# Side-chain replacements in a nanobody against 6-carboxy-5,6,7,8-tetrahydropterin synthase

The target was 6-carboxy-5,6,7,8-tetrahydropterin synthase from *Candidatus* Vesicomyosocius.

Target sequence: MFVLKIVTDFASAHSLRNYPGDCSRLHGHNWQVEVMVGSKELNNNGIVIDFRDIKKQTKTVVKRLDHQYLNKIVPFDKLNPTSENLAKYFFDEVGRLININDVKVKAVTIWETSRVSVTYSQGDL

Starting nanobody, numbered sequentially along its chain: EVQLVESGGGLVQAGGSLRLSCAASGRTFSDLIMGWFRQAPGKERTFVARINDGGTLIYYADSVKGRFTISRDNAKNTVYLQMNSLKPEDTAIYYCAAFDINIPGGDFQYWGQGTQVTVSS

Predicted structure:
């Protein structure tokens, strides 16, 4: 299994609904997004997929959230904009733009700060 | 709102070629993933080919690899399907479809009316 990783970031604000403490108030983060794309096979050029394609499609999803108040952006207008739900959101949405045949998004990691992160995947890492 | 109009279908002998076109309007074409699907008589619609918004990620169904080529011309808001080495089993209605990359949670959202391709033996 070959696994490719790209890293990008965005800035946005959120508040956590029905959450005790300061996270229930409006606050912002510089979010870091790691996307892992994998395949068992290489193409005729000896690669899985161009890193630039992974980065471009990830930035398409980033553009929806960057410089926004996440609580007003579908689906976070109803779903709490937690790091867990953001990780799943990027996993699903980048996958819709990239996934075909054996080439698939395997995991997404969201860093809320430089010290804490959440990874979402649907299988073993 | 995206409107898709296919053209280029018709009757062709086995081994022949056709080029389908699909003109898109109503939205920024460079934000659309474009695809071709087909539906044979009495069967479900099946995937044929897909090309992403930048033209760099191209995928084909196994049944058409090496015979069909998808391409796009963003200046003309048009996607093409070049069909070579046609077989009778390629007989179907061919649908153009579009997927707006800015709409979360979706699949191909917009569909043309279809164009008939008939391959005679």

All structures and effects described here were predicted by computation and assessed where the two proteins meet, not measured.

## 1. Gly106Ser

Gly106, in the binder's CDR3, made only marginal contact with target Arg96. Replacing it with serine left computed binding about level, and the starting nanobody remained the parent sequence.

Serine only grazed the same arginine. The position apparently had room for a small side chain, but the hydroxyl found no partner on the target.

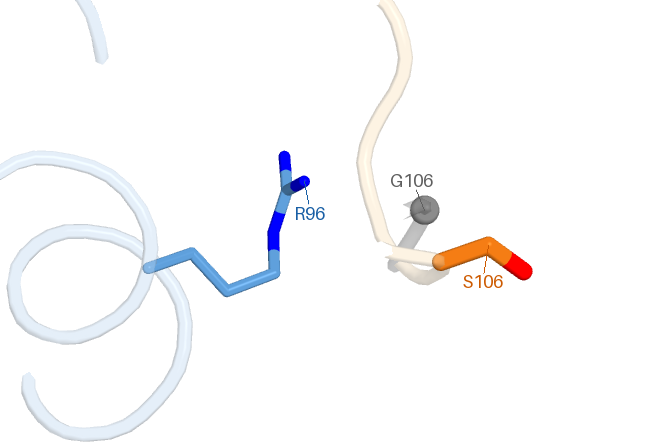
Gly106Ser beside target Arg96, with the old residue in gray, the new one in orange and target residues in blue. Each close-up shows one of several predicted models, with close polar atoms joined by dashes; the text counts only contacts that most of the models share.

## 2. Ile33His

In CDR1, binder Ile33 lay at the edge of contact with target Leu97. The histidine design was neither a better nor a poorer predicted binder, so it was not carried forward.

His33 did pack against Leu97. Closer contact may have been offset by the cost of placing a polar ring against a hydrophobic side chain.

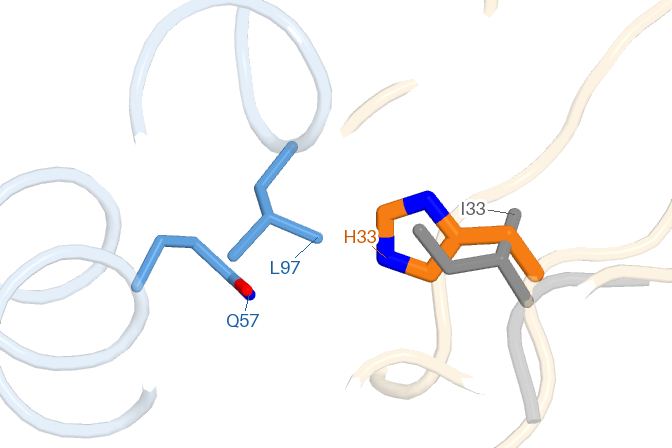
Ile33His with target Gln57 and Leu97.

## 3. Gly106Thr

Threonine, which is polar and β-branched, replaced the CDR3 glycine that brushed target Arg96. Computed binding hardly moved, and the parent sequence stayed the same.

The backbone of Thr106 formed a hydrogen bond with Arg96, and binder Phe99 gained packing on target Leu97. Meanwhile, binder Asp53 lost its hydrogen bond to target Gln57. These gains and losses may have cancelled.

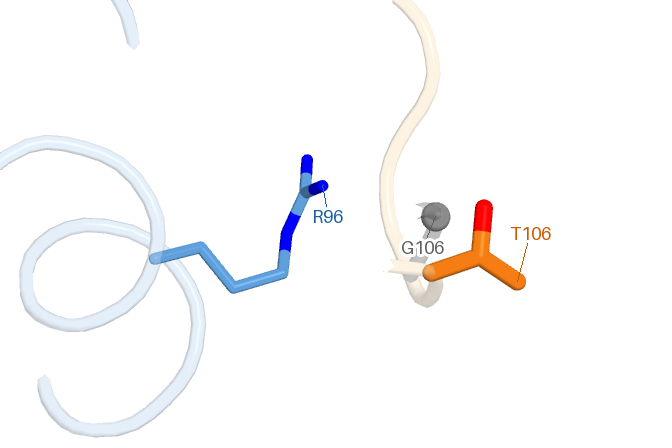
Gly106Thr next to target Arg96.

## 4. Ile103Val

Binder Ile103, in CDR3, scarcely reached target Arg64. Shortening it to valine had little predicted effect on binding, and isoleucine was retained.

Val103 made glancing contact with target Arg64 and Glu93. A side chain so little engaged probably had little to lose with one methylene group.

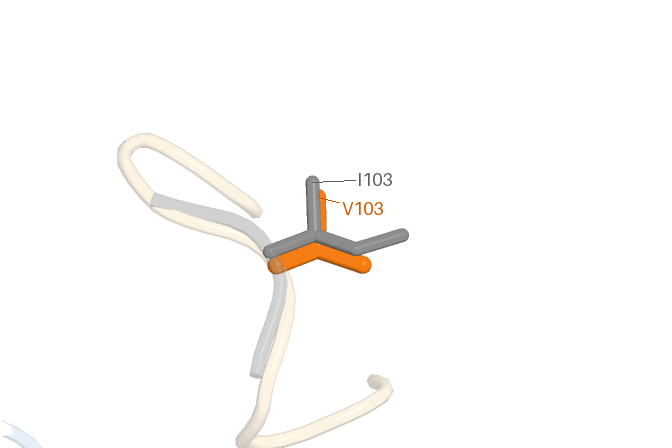
Ile103Val, with no target residue near enough to be drawn.

## 5. Gly106Tyr

This design put an aromatic ring in place of binder Gly106, on the fringe of target Arg96. It was a poorer predicted binder than the parent sequence and was set aside.

The complex could not be modelled with confidence, so no contacts could be assigned to the tyrosine. Since glycine, serine and threonine were all tolerated, a size limit was a plausible explanation.

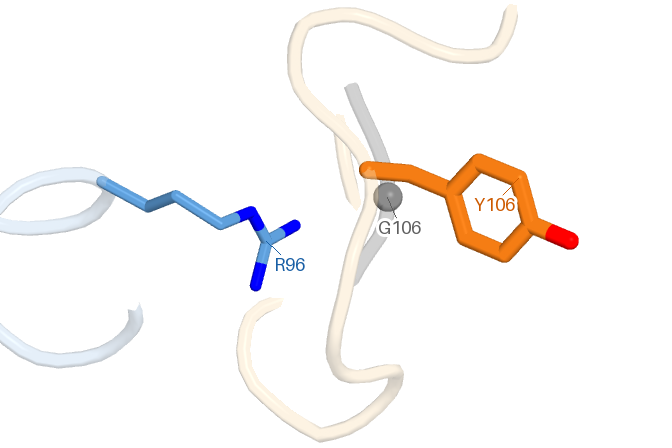
Gly106Tyr and target Arg96.

## 6. Pro104Tyr

Binder Pro104, in CDR3, rested against target Arg64. With tyrosine in its place, computed binding went up, and this design became the parent sequence.

Tyr104 packed against a different set of target residues: Val74 in a loop, and Pro75, Tyr89 and Glu93 in helices. A broad ring suits the nonpolar surfaces of valine, proline and tyrosine, and can also lie along the aliphatic part of a glutamate. This packing probably outweighed two losses elsewhere: the contact of binder framework residue Phe47 with target Ile100, and the hydrogen bond from binder Asp53 to target Gln57.

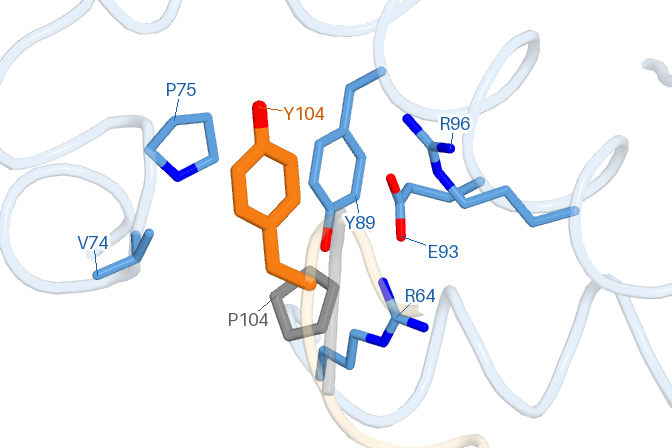
Pro104Tyr among target Arg64, Val74, Pro75, Tyr89, Glu93 and Arg96.

## 7. Asp53Leu

In CDR2, binder Asp53 formed a salt bridge with Lys56 on a target helix. Its replacement by leucine was predicted to diminish binding, so the aspartate stayed.

Leu53 did no more than graze target Thr60. Leucine is close to aspartate in size but has no charge to pair with a lysine, making the lost salt bridge the likely cause. A new hydrogen bond from binder Asn52 to the backbone of target Leu97 did not make up the difference.

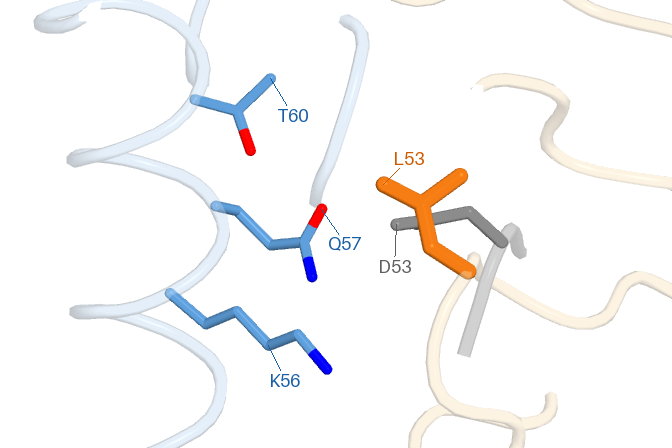
Asp53Leu with target Lys56, Gln57 and Thr60.

## 8. Thr56Ile

Binder Thr56, also in CDR2, was hydrogen-bonded to the target's own Asp53. Computed binding went down when isoleucine replaced it, and the parent sequence was kept.

Ile56 packed against that aspartate but could not form the hydrogen bond. Both side chains are β-branched, so the hydroxyl was probably what mattered: a carboxylate is better served by a donor than by a hydrocarbon neighbour.

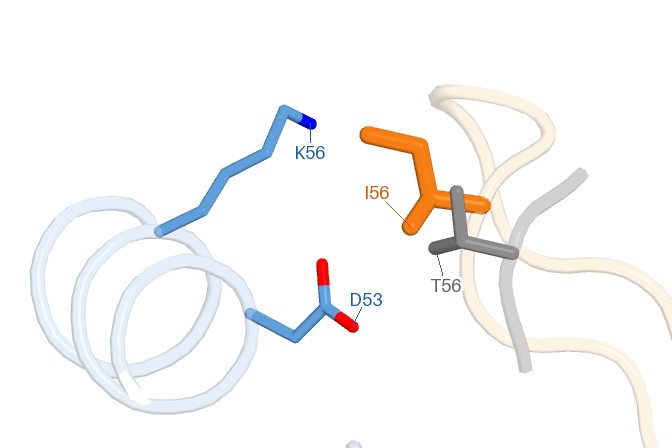
Thr56Ile facing target Asp53 and Lys56.

## 9. Tyr104Arg

Arginine replaced the CDR3 tyrosine that lay against target Val74, Pro75, Tyr89 and Glu93. The result was a far poorer predicted binder, and Tyr104 was retained.

No reliable binding geometry emerged. Although arginine could in principle pair with Glu93, a flexible, charged chain was probably a poor substitute for a ring on this largely nonpolar patch.

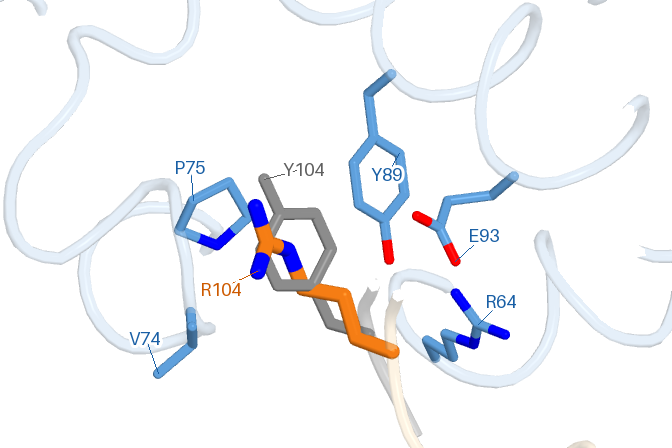
Tyr104Arg with target Arg64, Val74, Pro75, Tyr89 and Glu93.

## 10. Ile103Leu

In the current parent sequence, binder Ile103 lightly touched target Arg64 and Glu93. Exchanging it for its isomer leucine left computed binding essentially unchanged, and the replacement was not adopted.

Leu103 made the same faint contacts. Together with the valine design, this suggested that the exact shape of an aliphatic side chain mattered little at this peripheral position.

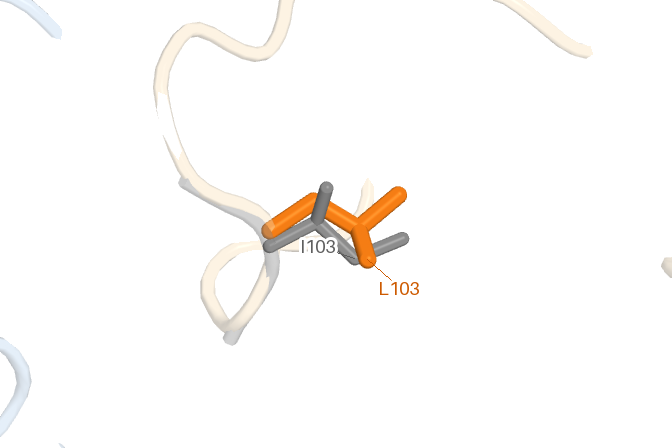
Ile103Leu, where no target residue lies close enough to appear.

## 11. Tyr104Lys

Here lysine took the place of binder Tyr104, whose ring covered target Val74, Pro75, Tyr89 and Glu93. This replacement was predicted to diminish binding sharply and was discarded.

As with arginine, the position of the nanobody on the target was uncertain. The two results suggested that a positive charge offered to Glu93 could not repay the loss of aromatic packing.

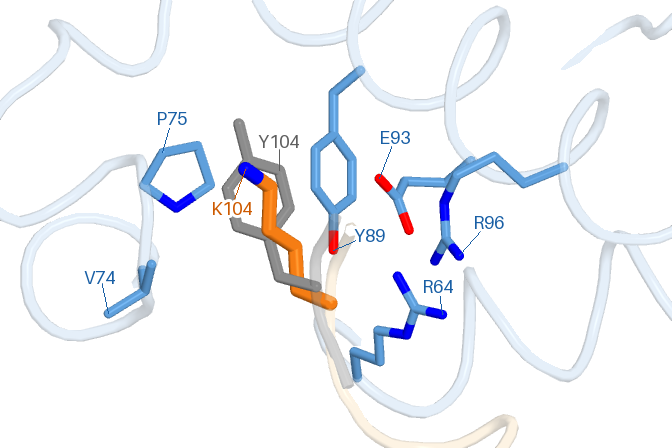
Tyr104Lys with target Arg64, Val74, Pro75, Tyr89, Glu93 and Arg96.

## 12. Gly54Leu

Binder Gly54, in CDR2, came just within reach of target Lys56. The leucine design was about as good a predicted binder as the parent sequence, which stayed in place.

Leu54 packed on Lys56, binder Asp53 recovered its hydrogen bond to target Gln57, and binder Tyr59 gained contact with target Asn101. However, binder Arg50 and Tyr59 lost their hydrogen bonds to the target backbone at Arg96 and Ile98, respectively, and binder Leu57 came away from target Asp53. The added bulk seemed to redistribute the contacts of CDR2 without a net benefit.

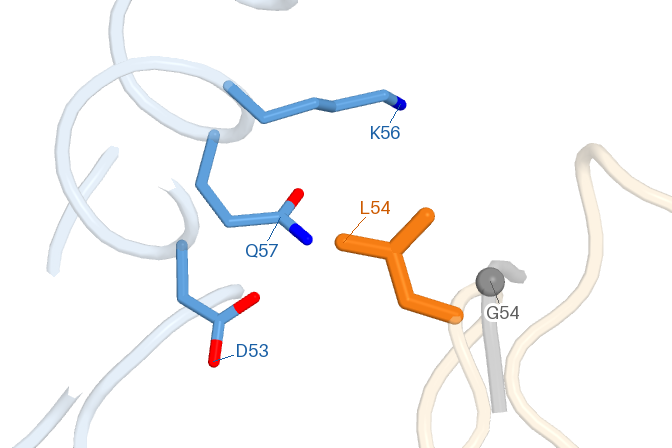
Gly54Leu near target Asp53, Lys56 and Gln57.

## 13. Tyr59Gly

Binder Tyr59, in CDR2, hydrogen-bonded to the backbone of target Ile98 and packed on Ile100 in the adjoining loop. Replacing it with glycine was predicted to boost binding. The design, now carrying both Tyr104 and Gly59, became the parent sequence.

Gly59 only skimmed target Ile100 and Asn101, while binder Ile33 gained packing on target Leu97. These contacts did not readily explain the improvement. Removing the ring may have let the nanobody settle more comfortably against the target. A residue that makes visible contacts is not necessarily the most favorable choice for its position.

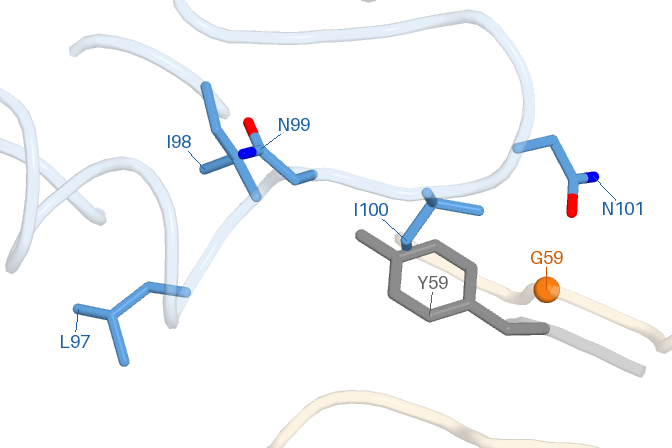
Tyr59Gly alongside target residues Leu97 to Asn101.

## 14. Tyr104Met

Methionine, uncharged and hydrophobic, replaced binder Tyr104 at the patch formed by target Val74, Pro75, Tyr89 and Glu93. Computed binding went down steeply, and the tyrosine was kept.

Met104 nevertheless packed on all of those residues. Binder Arg50 also gained contact with target Ile100, and the backbones of binder Tyr60 and Gly106 formed hydrogen bonds to target Asn101 and Arg96, respectively. Binder Leu57 lost its packing on target Ile98.

The contacts alone did not account for so large a drop. Given that proline, arginine and lysine also fared worse than tyrosine, the patch probably favored a broad, rigid ring, with hydrophobicity alone being insufficient.

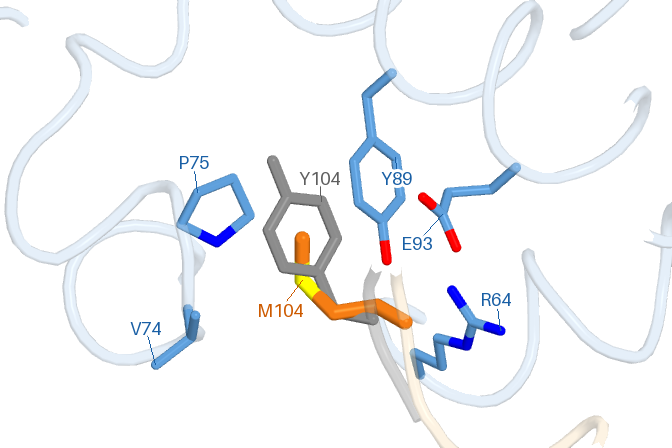
Tyr104Met with target Arg64, Val74, Pro75, Tyr89 and Glu93.

## 15. Ile33Leu

By this stage, binder Ile33 in CDR1 was packing against target Leu97. Leucine made no appreciable difference to computed binding, and the parent sequence was unchanged.

Leu33 gave up that packing and merely brushed target Arg96. Histidine had earlier added the Leu97 contact without benefit, so this contact probably contributed little.

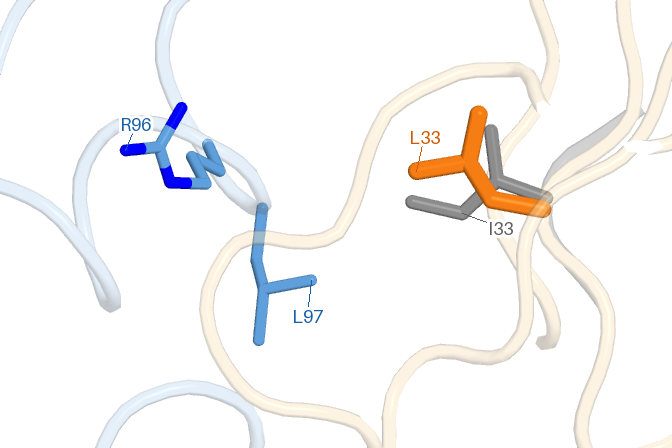
Ile33Leu beside target Arg96 and Leu97.

## 16. Ile101Asp

Binder Ile101, in CDR3, packed on target Thr60 and Leu97, while its backbone hydrogen-bonded to target Arg64. Aspartate at this position gave a poorer predicted binder and was not kept.

Asp101 preserved the backbone hydrogen bond but lost both packing contacts and formed no salt bridge with Arg64. Putting a charge where a hydrophobic side chain had fitted was the likely penalty. New packing of binder Leu57 on target Gln57 and a hydrogen bond from the backbone of binder Tyr60 to target Asn101 did not compensate.

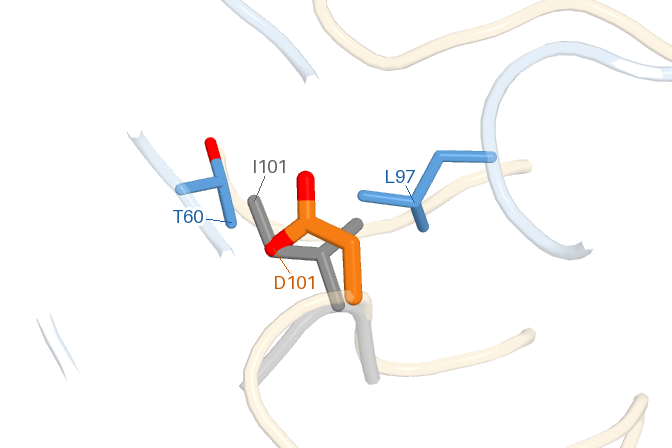
Ile101Asp with target Thr60 and Leu97.

## The best design and what the target favored

The best design carried Pro104Tyr and Tyr59Gly. It was a far better predicted binder than the starting nanobody, and its interface was modelled with confidence.

Final sequence: EVQLVESGGGLVQAGGSLRLSCAASGRTFSDLIMGWFRQAPGKERTFVARINDGGTLIGYADSVKGRFTISRDNAKNTVYLQMNSLKPEDTAIYYCAAFDINIYGGDFQYWGQGTQVTVSS

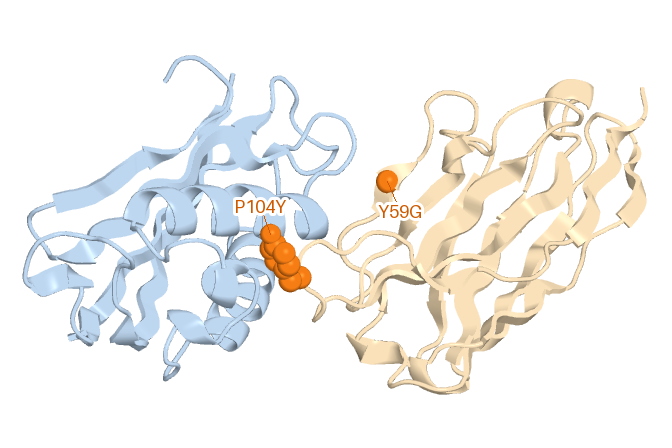
The whole final complex, with the target in pale blue, the binder in pale orange and the positions that differ from the start as orange spheres.

In CDR3, the predictions favored tyrosine at binder position 104, against target Val74, Pro75, Tyr89 and Glu93, and a hydrophobic side chain such as isoleucine at 101, against target Thr60 and Leu97. In CDR2, they favored an acid at binder position 53 for target Lys56, a hydroxyl at 56 for target Asp53, and glycine over tyrosine at 59.

Other binder residues supported the modelled interface but were never varied. Arg50 hydrogen-bonded to the backbone of target Arg96, Phe99 packed on that arginine, Leu57 lay against target Ile49, Asp53 and Ile98, and the Gly105 backbone hydrogen-bonded to target Glu93.

Binder positions 33, 54 and 103 tolerated the replacements tried, as did 106 while its side chain stayed small. The predictions argued against a bulky ring at 106, long flexible side chains at 104 whether charged or neutral, a negative charge at 101, and hydrocarbon side chains in place of the polar groups at 53 and 56.